Student: The target is the dinitrogenase iron-molybdenum cofactor biosynthesis protein from Bacillota: MRIAVASEENKVSGHFGHCEGFTIYEVKDRDILGSVFLDNPGHKPGFLPKYLGEQNVDVIITGGMGEKAQALFSENNIKVVVGVQGNIEEAVKEYISGNLKSTGSVCNKHEHSGSCGNH

The starting nanobody, numbered sequentially, is: QVQLQESGGGLVQPGGSLRLSCAASGDFSSGYIVGWYRQAPGHQRELVAVKFSSGSTYYTESVKGRFTISRDNARKMVYLQMNSLKPEDTAVYYCNAISILLTSGRFRADDYWGQGTQVTVSS

Backbone model:
Amino acid sequence: MRIAVASEENKVSGHFGHCEGFTIYEVKDRDILGSVFLDNPGHKPGFLPKYLGEQNVDVIITGGMGEKAQALFSENNIKVVVGVQGNIEEAVKEYISGNLKSTGSVCNKHEHSGSCGNH
Amino acid sequence: QVQLQESGGGLVQPGGSLRLSCAASGDFSSGYIVGWYRQAPGHQRELVAVKFSSGSTYYTESVKGRFTISRDNARKMVYLQMNSLKPEDTAVYYCNAISILLTSGRFRADDYWGQGTQVTVSS
């Protein structure tokens, strides 16, 4: 399976569409086989879900994503995990171990005002 | 490795047409997502058109109905037909080809760009 992490350097980005790019992990039998970095091709309505779907991405991990964007990822058969912070590889390890939960909310629904993309 | 070479740019009057070509060499395959991007002076490079490996296409709003991306896999060519050209289409146009590969346990990203071709639309 392929897991994309919206990335700023080695950290999970606060916004999937305005990140430096996506670190894509190949995972088999809960083992990370490798990773590659894809520069962000640009944030246009509906483009990133299709672009990543064509790269056979199964999961996207990010700090924040709006509800319309989450629906577009789901339409492209990409599972969305939001509300994630910290190191990108640790986020992937937590996901494949079953310990990573989506908080289900973009910045506006958390008690942390202005936290989307600013942390 | 893949190398991309654009051609077909030039000076054209408003309302005119140009056909850009992108010749691919090396290990280019039908599995690549191909696209055209452009950059005008003082602006960031922007997406113009993409042809996905599935065969579907995407166009930025300002070029819909005027531009057509196509490819010929047998000749390793990518094209951009540009009709009804406007001064705001003036830019350097870049060809792009991208794929993520898992081959014999090696996981890599191929992301190739051409050198660009100038398109100038002025009276």

All structures and binding effects here are predicted rather than measured.

What does Phe52Trp do in the binder's CDR2?

Tutor: The modelled interface deteriorates sharply. Phe52 sits against the target's helical residues Phe47, Lys50, Tyr51 and Glu54, whereas the tryptophan candidate has no reliable placement. The larger ring may fit poorly there.

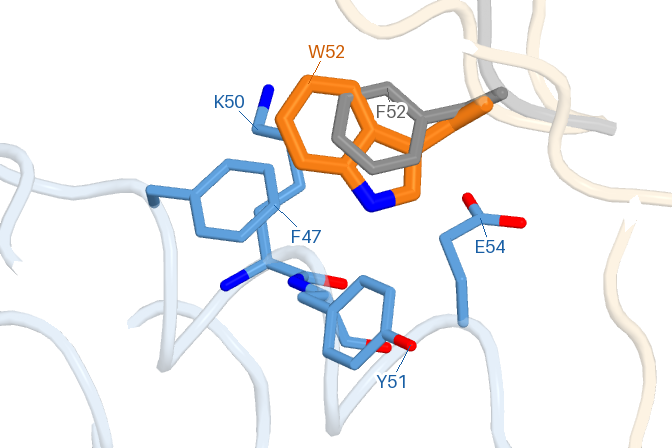
Phe52Trp, with the old side chain gray, the new one orange, and target Phe47, Lys50, Tyr51 and Glu54 blue. The close-ups each come from a single predicted structure, whose polar contacts are dashed; some don't hold up in repeat predictions, and the text doesn't count them.

Student: What about Tyr58Lys/Ile100Thr?

Tutor: By the model, binding is far less likely. Tyr58 in CDR2 originally meets target Lys44 and Phe47, and Ile100 in CDR3 meets target Arg2, Val36, Leu38 and Gln55. No convincing pose remains. Charge repulsion from Lys44 or lost nonpolar packing could be responsible.

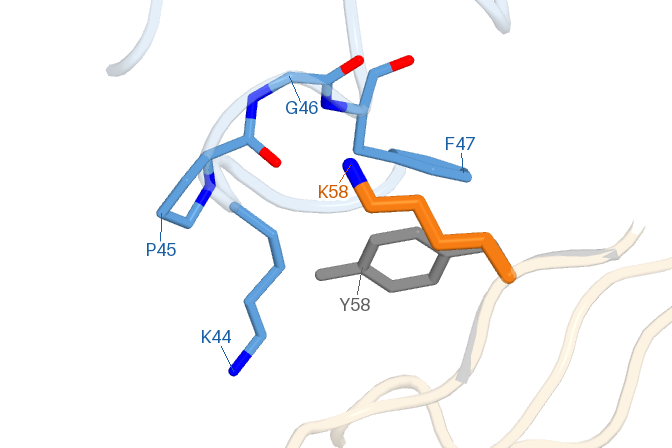
Tyr58Lys, overlaid on the earlier pose, near target Lys44 and Phe47.

Student: And Ile33Met/Phe52Tyr?

Tutor: The modelled interface deteriorates greatly. Ile33 in CDR1 normally touches target Gln55, but this candidate cannot be placed with confidence. The flexible methionine's effect cannot be separated from that of the added hydroxyl at 52.

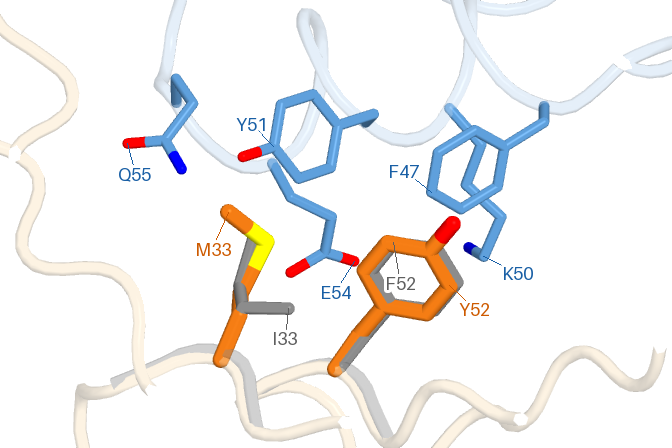
Ile33Met/Phe52Tyr, overlaid on the earlier pose, near target Phe47, Tyr51 and Gln55.

Student: How does Tyr58Phe/Phe107Val fare?

Tutor: It improves the modelled interface and becomes the running best. Phe58 keeps the contacts with target Lys44 and Phe47 without a hydroxyl. In CDR3, the smaller Val107 retains target Glu26, Ser35 and Val36 but gives up Arg2, Ile24, Tyr25 and Gly34, while Ile100 loses Val36. In the framework, Tyr37 gains a hydrogen bond to the target's Pro41 backbone, and Glu46 a salt bridge with Lys44. These may outweigh the lost packing, though neither mutation can be credited alone.

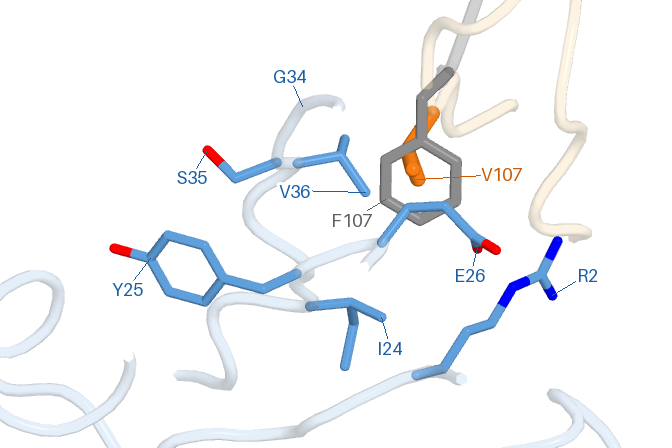
Phe107Val beside target Arg2, Ile24 to Glu26, and Gly34 to Val36.

Student: What happens with Val50Tyr/Phe58Trp?

Tutor: Binding becomes much less likely, by the model. Both CDR2 residues lean on target Phe47, and enlarging them leaves no dependable pose, perhaps through crowding.

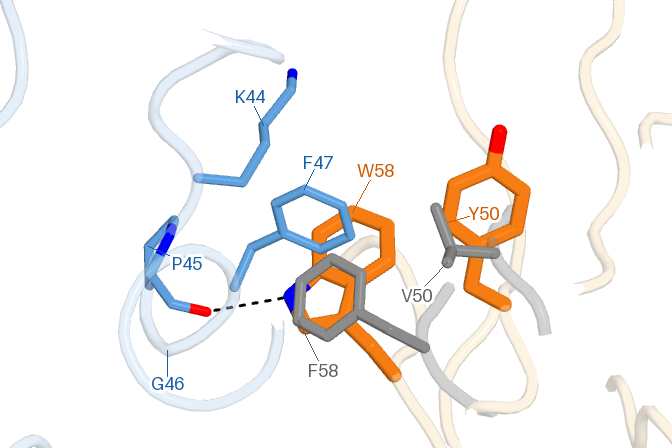
Val50Tyr/Phe58Trp near target Lys44 and Phe47.

Student: And Asp111Asn, in CDR3?

Tutor: The modelled interface improves, so this mutation is carried forward. Asp111 lies close to target Asp39, pairing two negative charges. Neutral asparagine only grazes Asp39, which suggests that the gain comes from relieving repulsion.

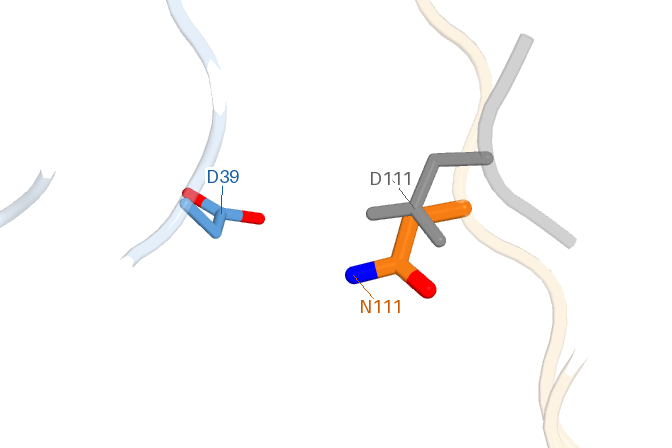
Asp111Asn beside target Asp39.

Student: What does Val107Leu/Asn111Ser do?

Tutor: This candidate is more likely to bind, by the model, and is the new running best. Val107 at this stage contacts target Gly34, Ser35 and Val36; the longer leucine also reaches Glu26. Ser111 stays neutral with no lasting target contact, and binder Leu102 loses target Ile24.

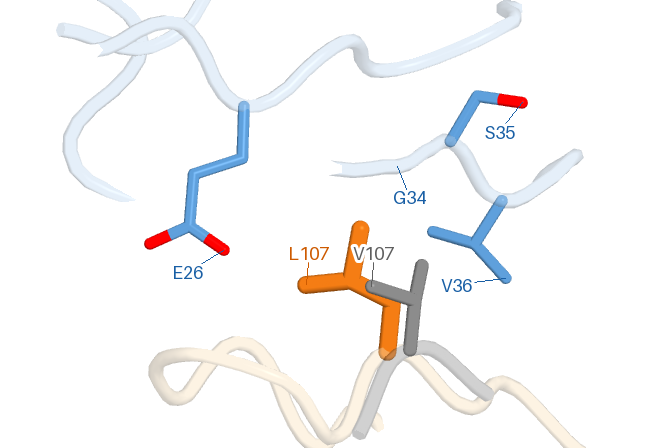
Val107Leu beside target Glu26, Gly34, Ser35 and Val36.

Student: How about Phe52Trp/Leu107Val?

Tutor: The modelled interface deteriorates badly. Packing against the target's helix at 52 and its strands at 107 gives way to an uncertain pose, so contacts cannot show which mutation matters more.

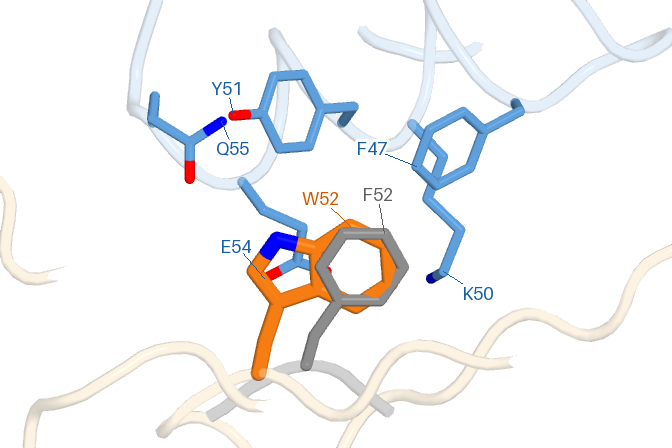
Phe52Trp near target Phe47, Lys50, Tyr51 and Glu54.

Student: And Phe52Trp alone on the running best?

Tutor: By the model, it is far less likely to bind. Tryptophan touches the same four target residues as phenylalanine, so the contacts don't explain the loss. A poorer shape match is plausible.

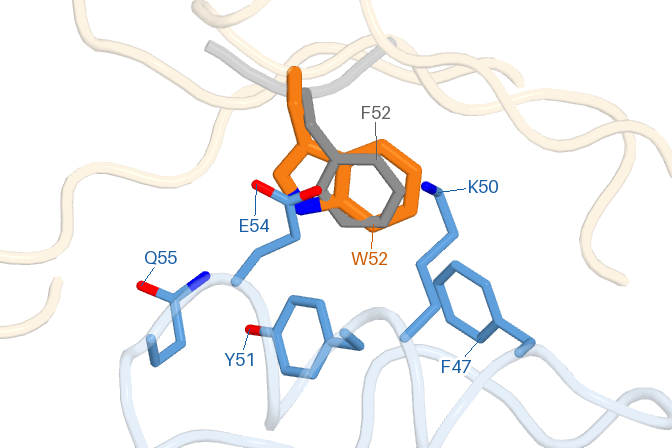
Phe52Trp with target Phe47, Lys50, Tyr51, Glu54 and Gln55.

Student: What about Leu107Val alone?

Tutor: The modelled interface deteriorates. Valine keeps target Ser35 and Val36 but loses Glu26 and Gly34, although binder Ser56 gains a hydrogen bond to target Glu54. This isolates an advantage for leucine over valine, probably its reach.

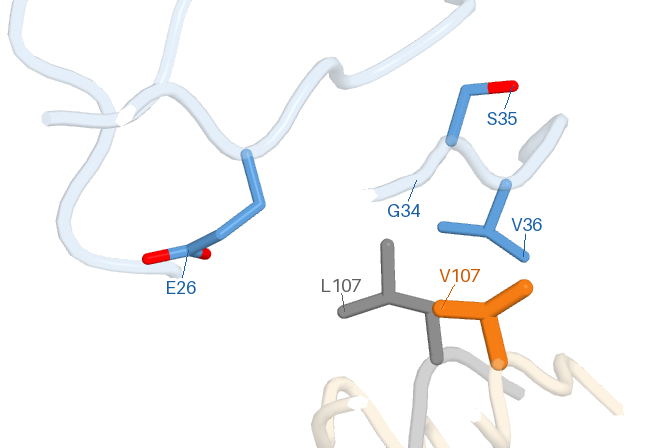
Leu107Val beside target Glu26, Gly34, Ser35 and Val36.

Student: What comes of Ile100His/Leu107Met?

Tutor: Binding is much less likely, by the model, and the nanobody sits differently. Ile100's packing against target Leu38 and Gln55 is replaced by histidine brushing Leu33. Met107 keeps only target Gly34 and adds a backbone hydrogen bond with Glu89. The polar ring may suit Leu38 poorly, but either mutation could drive the shift.

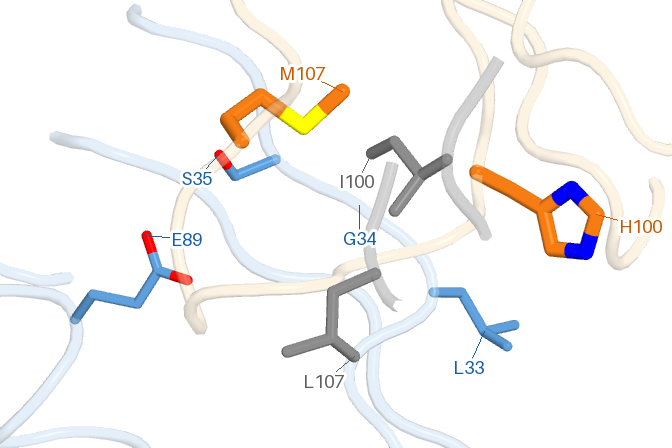
Ile100His/Leu107Met, with the old binder overlaid on the new pose, near target Leu33, Gly34 and Glu89.

Student: And Ser54Asn, in CDR2?

Tutor: The modelled interface deteriorates markedly. Serine hydrogen-bonds to target Glu54, which asparagine hardly touches. Binder Ser56 also loses its bond to Lys50, and Ile100 its packing. New contacts, including a bond from binder Ser53 to Glu54, do not compensate. The longer side chain may unsettle the loop's fit.

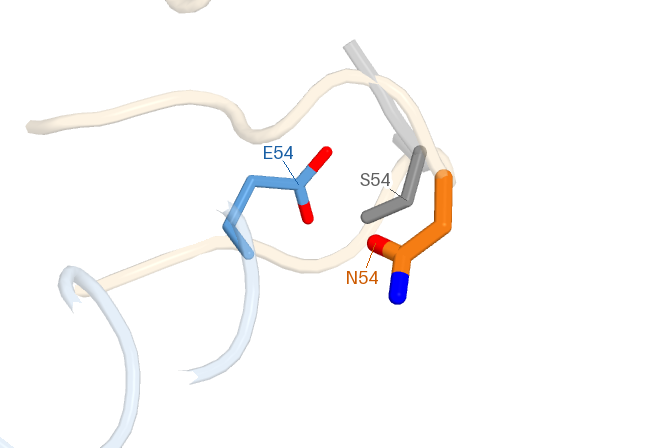
Ser54Asn beside target Glu54.

Student: What does Leu102Gln do in CDR3?

Tutor: It makes binding less likely, by the model. Leu102 rests against target Arg2 and shares a backbone hydrogen bond with it. Glutamine holds no stable contact, and binder Leu107 loses Gly34. Nonpolar packing may help position this loop.

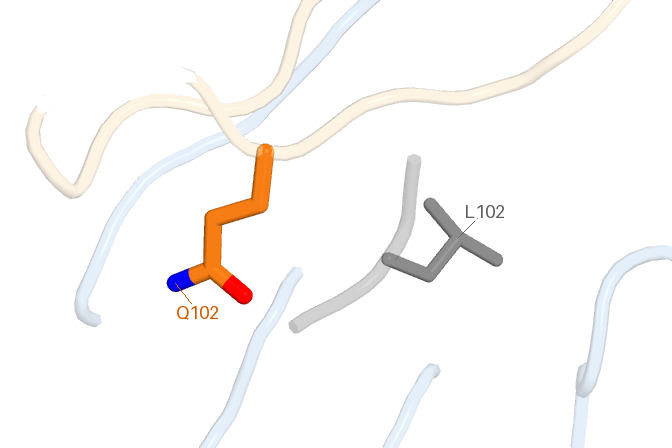
Leu102Gln, with the old binder overlaid on the new pose.

Student: How does Phe52Trp/Leu102Phe fare?

Tutor: There is a large deterioration in the modelled interface. Trp52 keeps the same helical partners. Phe102 touches target Arg2, Ile24 and Val36 but lacks the backbone bond, and binder Leu107 loses Val36. Since Trp52 is damaging alone, Phe102's own effect is unclear.

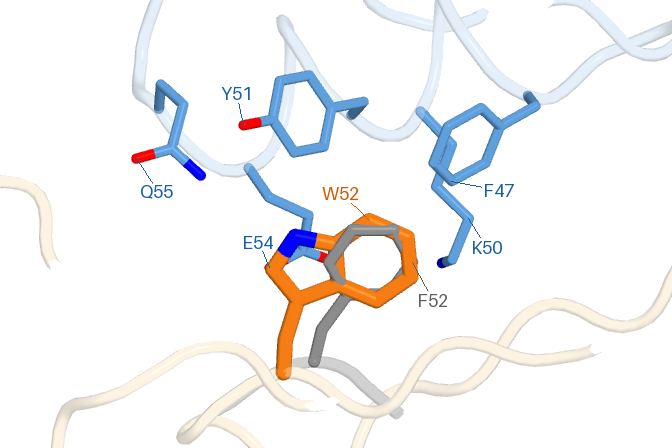
Phe52Trp beside target Phe47, Lys50, Tyr51 and Glu54.

Student: And Ile98Val, in CDR3?

Tutor: The modelled interface is essentially unchanged, and the running best keeps Ile98. Both side chains merely skim target Tyr51, so one methyl group seems to matter little.

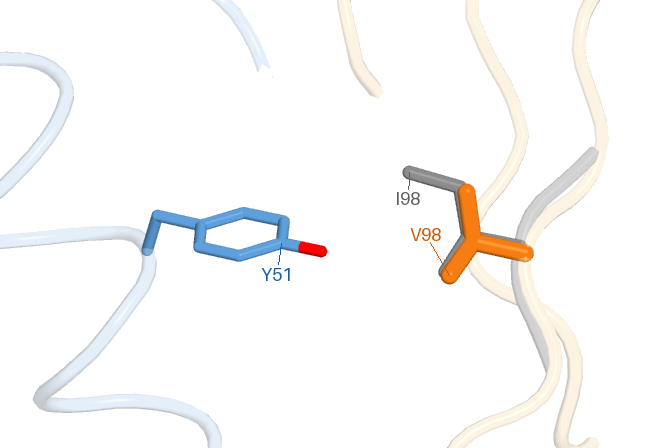
Ile98Val near target Tyr51.

Student: Which design is best overall?

Tutor: The one carrying Tyr58Phe/Phe107Leu/Asp111Ser. By the model, it is far more likely to bind than the start, with a confidently predicted interface. Its sequence is: QVQLQESGGGLVQPGGSLRLSCAASGDFSSGYIVGWYRQAPGHQRELVAVKFSSGSTFYTESVKGRFTISRDNARKMVYLQMNSLKPEDTAVYYCNAISILLTSGRLRADSYWGQGTQVTVSS

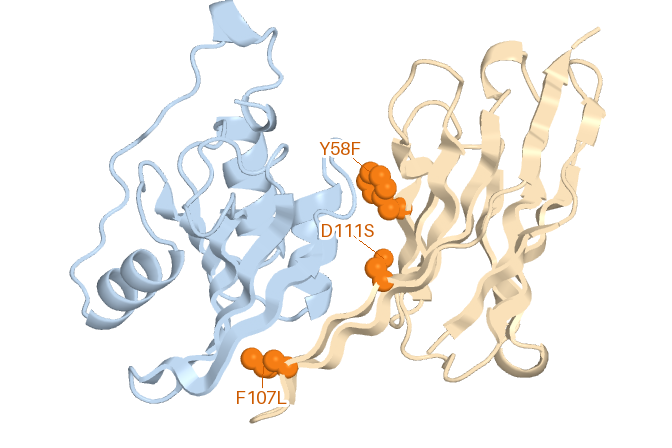
The final complex, with the target pale blue, the binder pale orange and side chains differing from the start as orange spheres.

Student: So what does this target want from a binder?

Tutor: The predictions favor nonpolar packing around target Phe47, supplied by binder Leu47, Val50, Phe52 and Phe58. Polar contacts surround it: binder Ser54 to target Glu54, Ser56 to Lys50, Glu46 to Lys44, and Tyr37 to the Pro41 backbone.

Along the target's strands, they favor aliphatic side chains in CDR3: Ile100 against Leu38, Leu102 against Arg2, and Leu107 spanning Glu26 and Gly34 to Val36. Binder position 111 does better uncharged, probably because target Asp39 is nearby.

They disfavor tryptophan at 52, asparagine at 54, glutamine at 102 and shortening Leu107 to valine. Enlarging 50 and 58 or making 100 polar also looks risky, though that evidence comes only from paired mutations.